# An antibody Fv against Muldoonvirus glutaredoxin

The surface this antibody covers on Muldoonvirus glutaredoxin consists of a long loop rich in hydrophobic residues, an arginine-bearing helix, and shorter loops nearby.

Target sequence: MIKVYGLPKRVENCYACKRTRQVLDALGVEYKYHEIYEMAGVISWKPGMRAVMQEARAVHGHSSVPLVYSGDTYVGGLRKLLEHLESLGYDTDI

Starting Fv: VH: EVQLVESGPSLVKPSQTLSLTCSVTGDWNTFGWDNWIRKFPGNKLEFMGYIFFPEITLYKPSLKSRISITRDTSKNQYFLQLNSVTAEDTATYYCARAGDLDDDRVQGMEYWGQGTSVTVSS VL: DIQMTQTTSSLSASLGDGITISCRASQDIEKYLNWYQQKPDGTVKLLIYYASKLASGVPSRFSGSGSGTDYSLTISNLEQEDIATYFCQQFTIDSVTFGGGTKLEIK

Predicted structure:
Amino acid sequence: MIKVYGLPKRVENCYACKRTRQVLDALGVEYKYHEIYEMAGVISWKPGMRAVMQEARAVHGHSSVPLVYSGDTYVGGLRKLLEHLESLGYDTDI
Amino acid sequence: EVQLVESGPSLVKPSQTLSLTCSVTGDWNTFGWDNWIRKFPGNKLEFMGYIFFPEITLYKPSLKSRISITRDTSKNQYFLQLNSVTAEDTATYYCARAGDLDDDRVQGMEYWGQGTSVTVSS
Amino acid sequence: DIQMTQTTSSLSASLGDGITISCRASQDIEKYLNWYQQKPDGTVKLLIYYASKLASGVPSRFSGSGSGTDYSLTISNLEQEDIATYFCQQFTIDSVTFGGGTKLEIK
Repeated sequence: MIKVYGLPKRVENCYACKRTRQVLDALGVEYKYHEIYEMAGVISWKPGMRAVMQEARAVHGHSSVPLVYSGDTYVGGLRKLLEHLESLGYDTDI
Repeated sequence: EVQLVESGPSLVKPSQTLSLTCSVTGDWNTFGWDNWIRKFPGNKLEFMGYIFFPEITLYKPSLKSRISITRDTSKNQYFLQLNSVTAEDTATYYCARAGDLDDDRVQGMEYWGQGTSVTVSS
Repeated sequence: DIQMTQTTSSLSASLGDGITISCRASQDIEKYLNWYQQKPDGTVKLLIYYASKLASGVPSRFSGSGSGTDYSLTISNLEQEDIATYFCQQFTIDSVTFGGGTKLEIK
């Protein structure tokens, strides 16, 4: 199960977040998209999401979105996800 | 303790670009809101814009066509660029940042620089 | 943009008095309202956030209240150090604006 942590879908200018979803959808890869912020009146962290992002920074040096895991295994951002998928036999040139 | 210091020119000619730097020291965090505010003669404050993790920006609508806020997290700095300045842009410029440790306080600008005075004049 | 109005531009009061400064938003801002103190030397300090929560290090004689479009800052037991201009500021997803400020003078 691929887990993707990223900006709310209404934030149209996060290319990497959008592209990640587009590639996973196109390849038929099952994933869950976790929005890290709630955008209702103000921007605030969704429950547990600040801790997820802080741990990724502390343990893996990951300070960006999207943040991708395969199960509990850290993958990285969009580029690393594409590399990971290609290692599993997917064609990510789509 | 978080400290913010504005730096840049004190005098800019009309039609040029004003470029300012905010340097952040102390307990800096990449997940904060990084704001630019200015104070006009007459002590009126104006929000200019912010940049928020990772690159979410919000600009005052009247400035949107000529403002740019960027940051370099490897240097703990963020930047203001204001194009095509006029005498009406003469102000004291502040950088300010919201705290990042308490969801209730994410909206308050808890840390402010001392301000830097900029005059736009020929 | 959401407009913030402080109809009183200046107040004069005596040491030890209490005062209330009002702030009105052009639409409901759901308590996303902060108060700042700007000292004569230009330094700015957060006093109140989320309408009523006291910022770190701020004396308890400062308090905030309000909801919807109407908000106020109350300062009790005025001290000389309270000479300043006080600004309200709203912070929503699409808009950040300051009020025009209320200058406090101690007579």

Numbering runs sequentially along each chain, not by an antibody scheme. All structures are computed, and each change in binding reflects how a predictive model rates that variant's interface, not a measurement. Every round modifies the baseline, the best design so far.

## CDR-H1 and CDR-H2 on the helix and nearby loops

Round 1 makes the swap heavy-chain I56V in CDR-H2, where the isoleucine rests on target L7 and Y37. In the prediction, I56V appears to impair binding. The valine keeps no stable contact, probably because it is a carbon shorter and reaches this patch less easily.

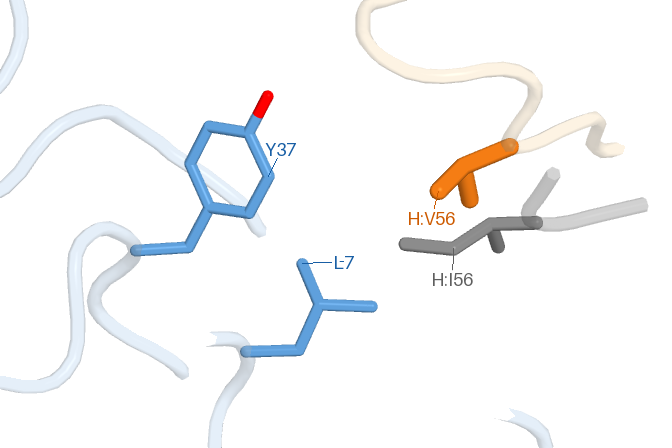
Heavy-chain I56V beside target L7 and Y37, with the old side chain gray, the new one orange and target residues blue. In every panel, a dashed line is a polar contact in that particular model; the description keeps to bonds found in a majority of the models.

Round 2 combines heavy-chain F31S with light-chain F91S/D94W. F31, in CDR-H1, lies against target W45, M53, Q54 and R57; in CDR-L3, F91 grazes target V42 and D94 has no lasting contact. Of the two designs, the baseline is by far the better predicted binder. The variant cannot be placed reliably on the target. Losing the F31 ring is a plausible cause, though the swaps are not separated.

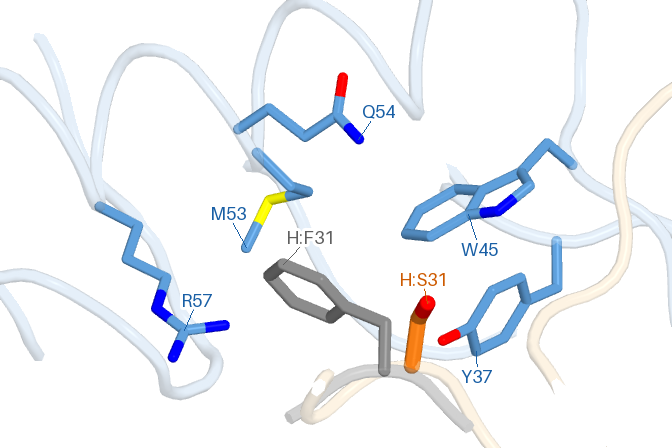
Heavy-chain F31S with target W45, M53, Q54 and R57.

Round 3 tries heavy-chain F53P, replacing a CDR-H2 ring that sits against target M53, S63, S64 and V65. Modelled association is strongly disfavored relative to the baseline. Again no trustworthy pose emerges. Proline removes the broad aromatic surface and constrains the backbone, and either could matter.

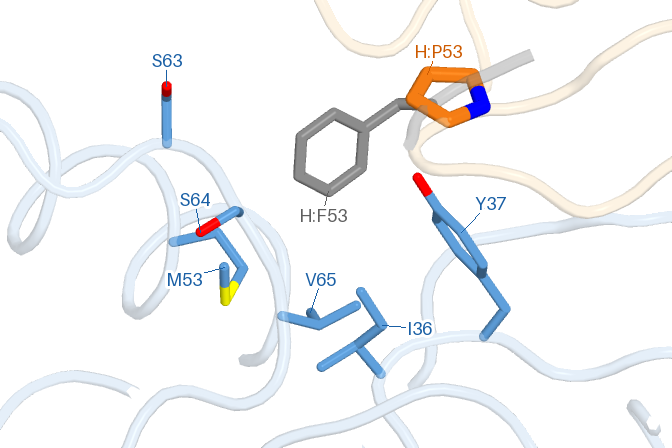
Heavy-chain F53P with target M53, S63, S64 and V65.

Round 4 makes heavy-chain F31D/I56V/V106S. F31 covers target W45 and the helix, I56 meets target L7 and Y37, and V106 in CDR-H3 has no regular partner. The set is worth a look because it lowers predicted binding. D31 forms a salt bridge with target R50 and hydrogen bonds with W45 and Q54, but leaves M53 and R57. V56 touches only target L7, and S106 finds nothing. The polar gains apparently fail to offset the lost packing, although I56V is already unfavorable alone.

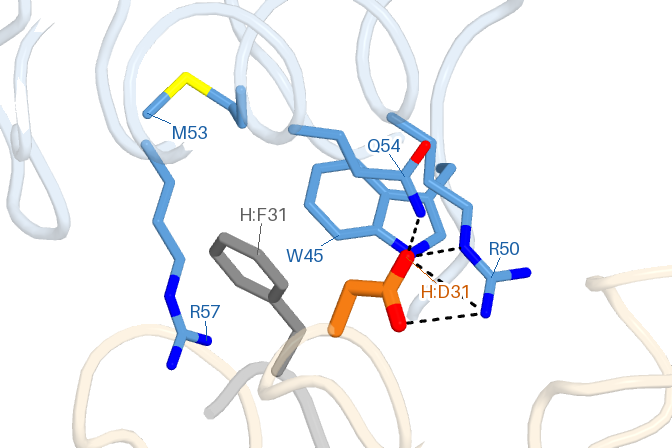
Heavy-chain F31D with target W45, R50, M53, Q54 and R57.

## CDR-L3 and CDR-H3 along the long loop

Round 5 joins heavy-chain F52L/Q107T with light-chain I93W. F52 contacts target Y37 and I43, and Q107 brushes target V42. I93 runs along target M39 to V42, pairing backbones with G41. Together the swaps appear to improve predicted binding, and the variant becomes the baseline.

L52 keeps the old partners, and T107 settles against target V42. W93 retains the G41 bond, reaches target I43 and hydrogen bonds to the M39 backbone, while light-chain Y32 gains a bond to the target's A40 backbone. Tryptophan offers both a wide face and a hydrogen-bond donor, which may suit this loop, but no swap can be credited alone.

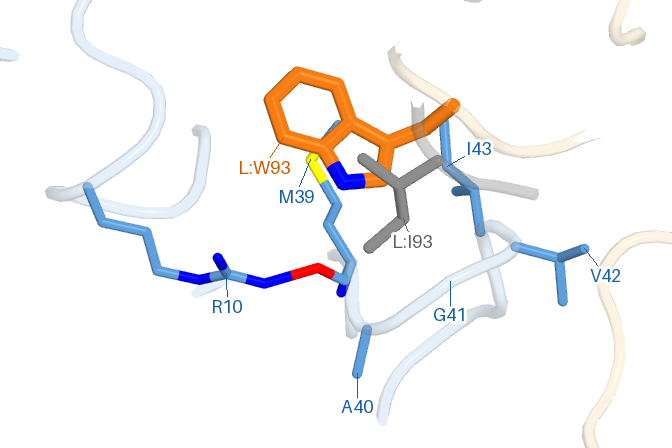
Light-chain I93W with target M39, A40, G41, V42 and I43.

Round 6 makes heavy-chain D100F/V106S in CDR-H3. D100 has a salt bridge with target R50, while V106 is unengaged. Between baseline and variant, the better predicted binder is the variant, so both swaps carry forward.

F100 lies on target I43 and W45. S106 hydrogen bonds to the target's I43 backbone, and heavy-chain D104 now pairs backbones with target W45. Hydrophobic cover and backbone pairing seem to outweigh the lost salt bridge. Since S106 made no contact in round 4, its role probably depends on its surroundings.

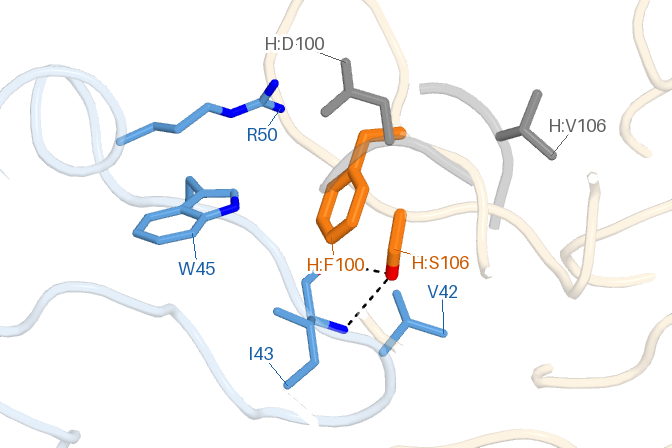
Heavy-chain D100F/V106S with target V42, I43, W45 and R50.

## The aromatic contacts across the site

Round 7 tries heavy-chain N29I/L52F/F53L. N29 skims target Q54, and L52 meets target Y37 and I43. F53 now nestles among target I36, W45, M53 and S63, with a backbone hydrogen bond to Y37. Predicted association falls far below the baseline's. I29 makes no stable contact, F52 keeps the same partners, and L53 only grazes target L7 and S63. Heavy-chain F31 also loses target Q54 and R57. Poorer filling at position 53 may contribute.

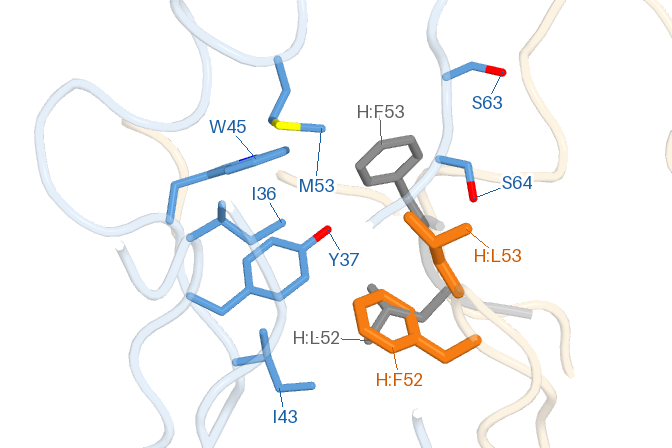
Heavy-chain L52F/F53L with target I36, Y37, I43, W45, M53 and S63.

Round 8 pairs heavy-chain F100Y with light-chain Y32L in CDR-L1. F100 rests on target I43 and W45; Y32 covers target G41 and V42 and bonds to the A40 backbone. The pair merits attention because it weakens modelled binding. Y100 trades target I43 for S44, L32 loses the A40 bond, and heavy-chain D104 lets go of target W45. The added hydroxyl may disturb CDR-H3, but the light-chain swap could also be responsible.

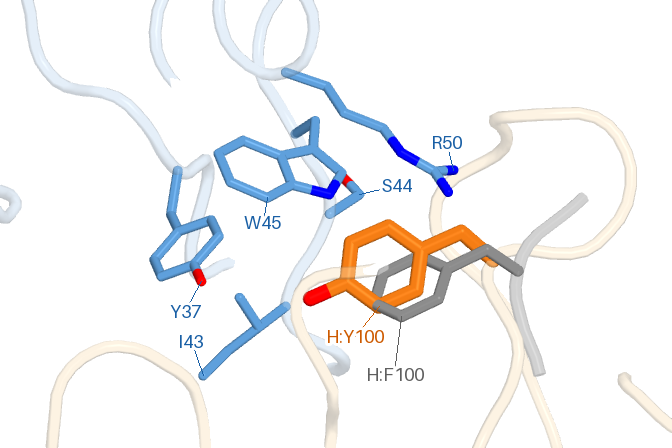
Heavy-chain F100Y with target I43, S44 and W45.

Round 9 combines heavy-chain F31Y/I56L with light-chain F91S. F31 spans target W45 and the helix, I56 now touches target L7 and M39, and F91 brushes target V42. The combination is predicted to impair binding. Y31 bonds to the target's M53 backbone but loses R57, L56 exchanges target L7 for V11, and S91 remains marginal. Even conservative swaps seem to disturb the fit here, though their shares are unknown.

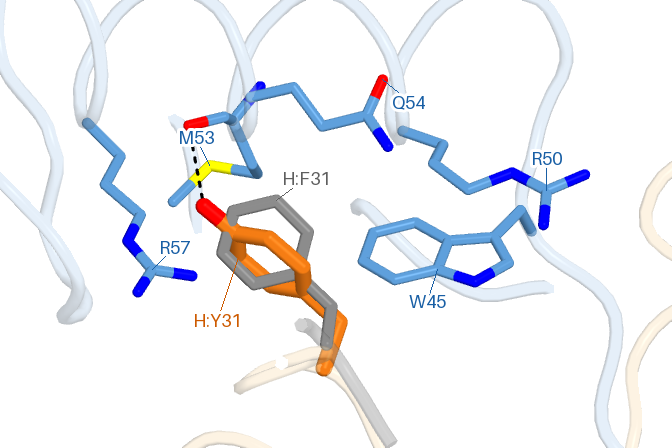
Heavy-chain F31Y with target W45, M53, Q54 and R57.

Round 10 makes heavy-chain F53V with light-chain Y32F. F53 occupies its niche among target I36, W45, M53 and S63, and Y32 holds the target's A40 to V42 stretch. The baseline is expected to be much the better binder of the two. The pose moves, V53 merely skims target L7, and heavy-chain T30 loses target R57. F32 touches only target V42 and lacks the hydroxyl to bond with A40. Either swap could loosen the fit.

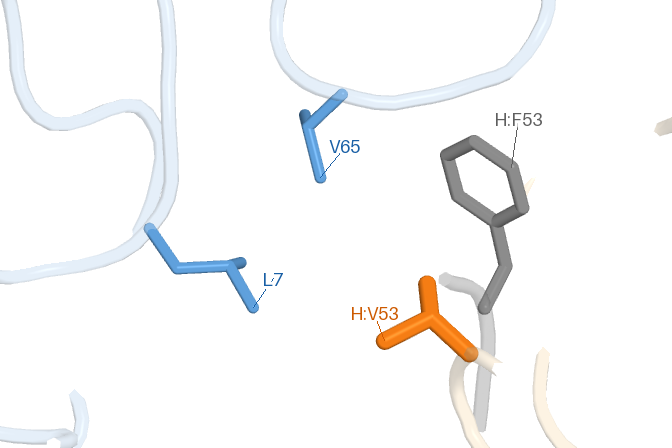
Heavy-chain F53V with target L7 and V65, the old binder overlaid on the new pose.

Round 11 tests heavy-chain F53L alone, removing the ring from target I36, W45, M53 and S63. Computed association is disfavored relative to the baseline. L53 makes only glancing contact with target Y37 and S63, and heavy-chain T30 again loses target R57. Hydrophobicity alone is apparently not enough. The drop is smaller than in round 7, suggesting that the other swaps there add to the cost.

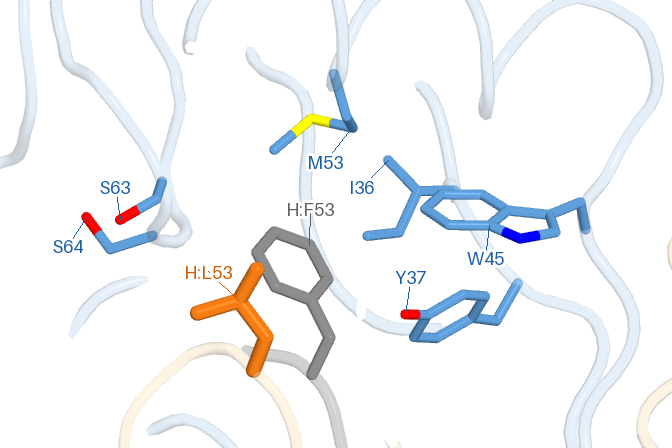
Heavy-chain F53L with target I36, Y37, W45, M53 and S63.

Round 12 tries heavy-chain F31L/T107N. F31 lies across target W45, M53, Q54 and R57, while T107 no longer has a consistent contact. This variant is instructive because predicted binding drops sharply. L31 keeps only target W45, N107 touches nothing steadily, and heavy-chain T30 releases target R57. Leucine probably cannot span loop and helix as the ring does, although T107N is not ruled out.

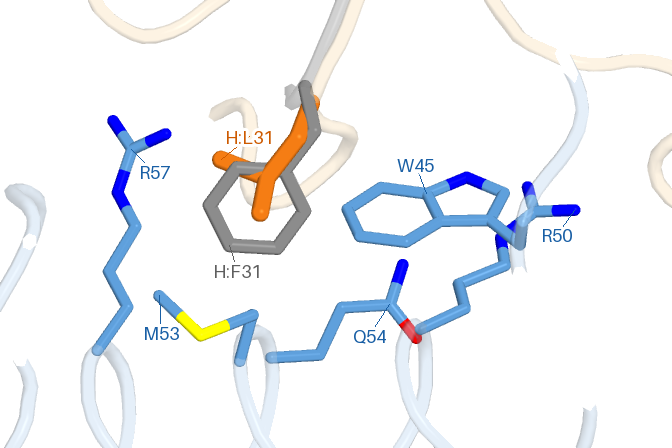
Heavy-chain F31L with target W45, M53, Q54 and R57.

Round 13 isolates heavy-chain F53V, at the same niche lined by target I36, W45, M53 and S63. The swap appears to impair predicted binding severely. V53 just brushes target Y37 and V65. Valine is smaller than leucine and fares worse, consistent with a need for bulk, and it could account for round 10 by itself.

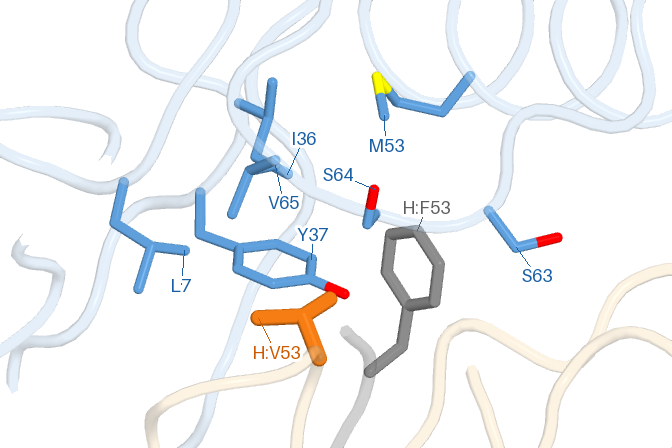
Heavy-chain F53V with target I36, Y37, M53, S63 and V65.

## The edges of the interface

Round 14 pairs heavy-chain N29R with light-chain Y32H. N29 lightly touches target Q54; Y32 lies on target G41 and V42 and bonds to A40. Neither design is clearly the better predicted binder, so the baseline stays. R29 finds no stable partner, and H32 keeps the packing without the hydrogen bond. That bond may therefore be dispensable.

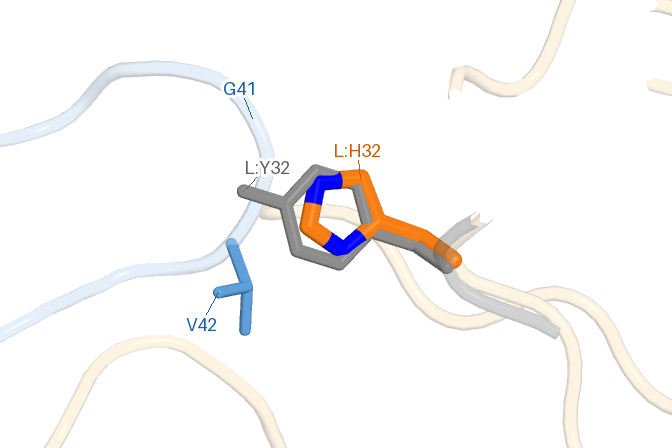
Light-chain Y32H with target G41 and V42, the old binder overlaid on the new pose.

Round 15 makes heavy-chain D104G in CDR-H3. The aspartate leans on target W45, pairs backbones with it and forms a salt bridge with target R50. Predicted association is favored over the baseline, and the swap is kept. G104 retains only the backbone bond. The contacts do not explain the gain; glycine may let the loop pair with less strain.

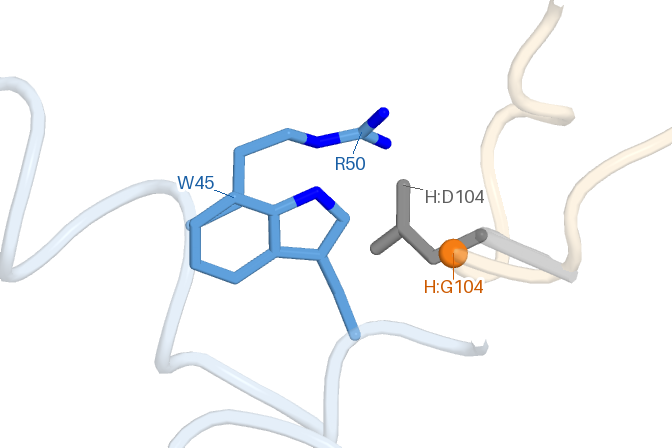
Heavy-chain D104G with target W45 and R50.

## The whole interface

The best design overall carries heavy-chain F52L/D100F/D104G/V106S/Q107T and light-chain I93W. It is predicted to bind far better than the starting Fv, with a confidently modelled interface.

Final Fv: VH: EVQLVESGPSLVKPSQTLSLTCSVTGDWNTFGWDNWIRKFPGNKLEFMGYILFPEITLYKPSLKSRISITRDTSKNQYFLQLNSVTAEDTATYYCARAGFLDDGRSTGMEYWGQGTSVTVSS VL: DIQMTQTTSSLSASLGDGITISCRASQDIEKYLNWYQQKPDGTVKLLIYYASKLASGVPSRFSGSGSGTDYSLTISNLEQEDIATYFCQQFTWDSVTFGGGTKLEIK

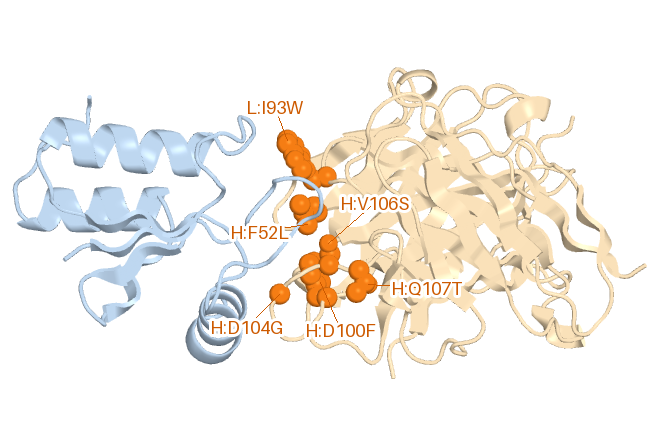
The final complex, with the target pale blue, the binder pale orange and side chains changed from the start as orange spheres.

The predictions favor hydrophobic cover combined with backbone hydrogen bonds. Heavy-chain position 53 has the clearest need, a phenylalanine among target I36, W45, M53 and S63. Heavy-chain 31 also seems to prefer phenylalanine, spanning target W45 and the helix, though it was only changed alongside other positions. Isoleucine suits heavy-chain 56, beside target L7.

Along the target's M39 to W45 loop, the favored design uses large aromatics at light-chain 93 and heavy-chain 100, with glycine at heavy-chain 104 and serine at 106 bonding to the backbone. The predictions argue against shrinking heavy-chain 31, 53 or 56, and against preserving salt bridges to target R50 for their own sake.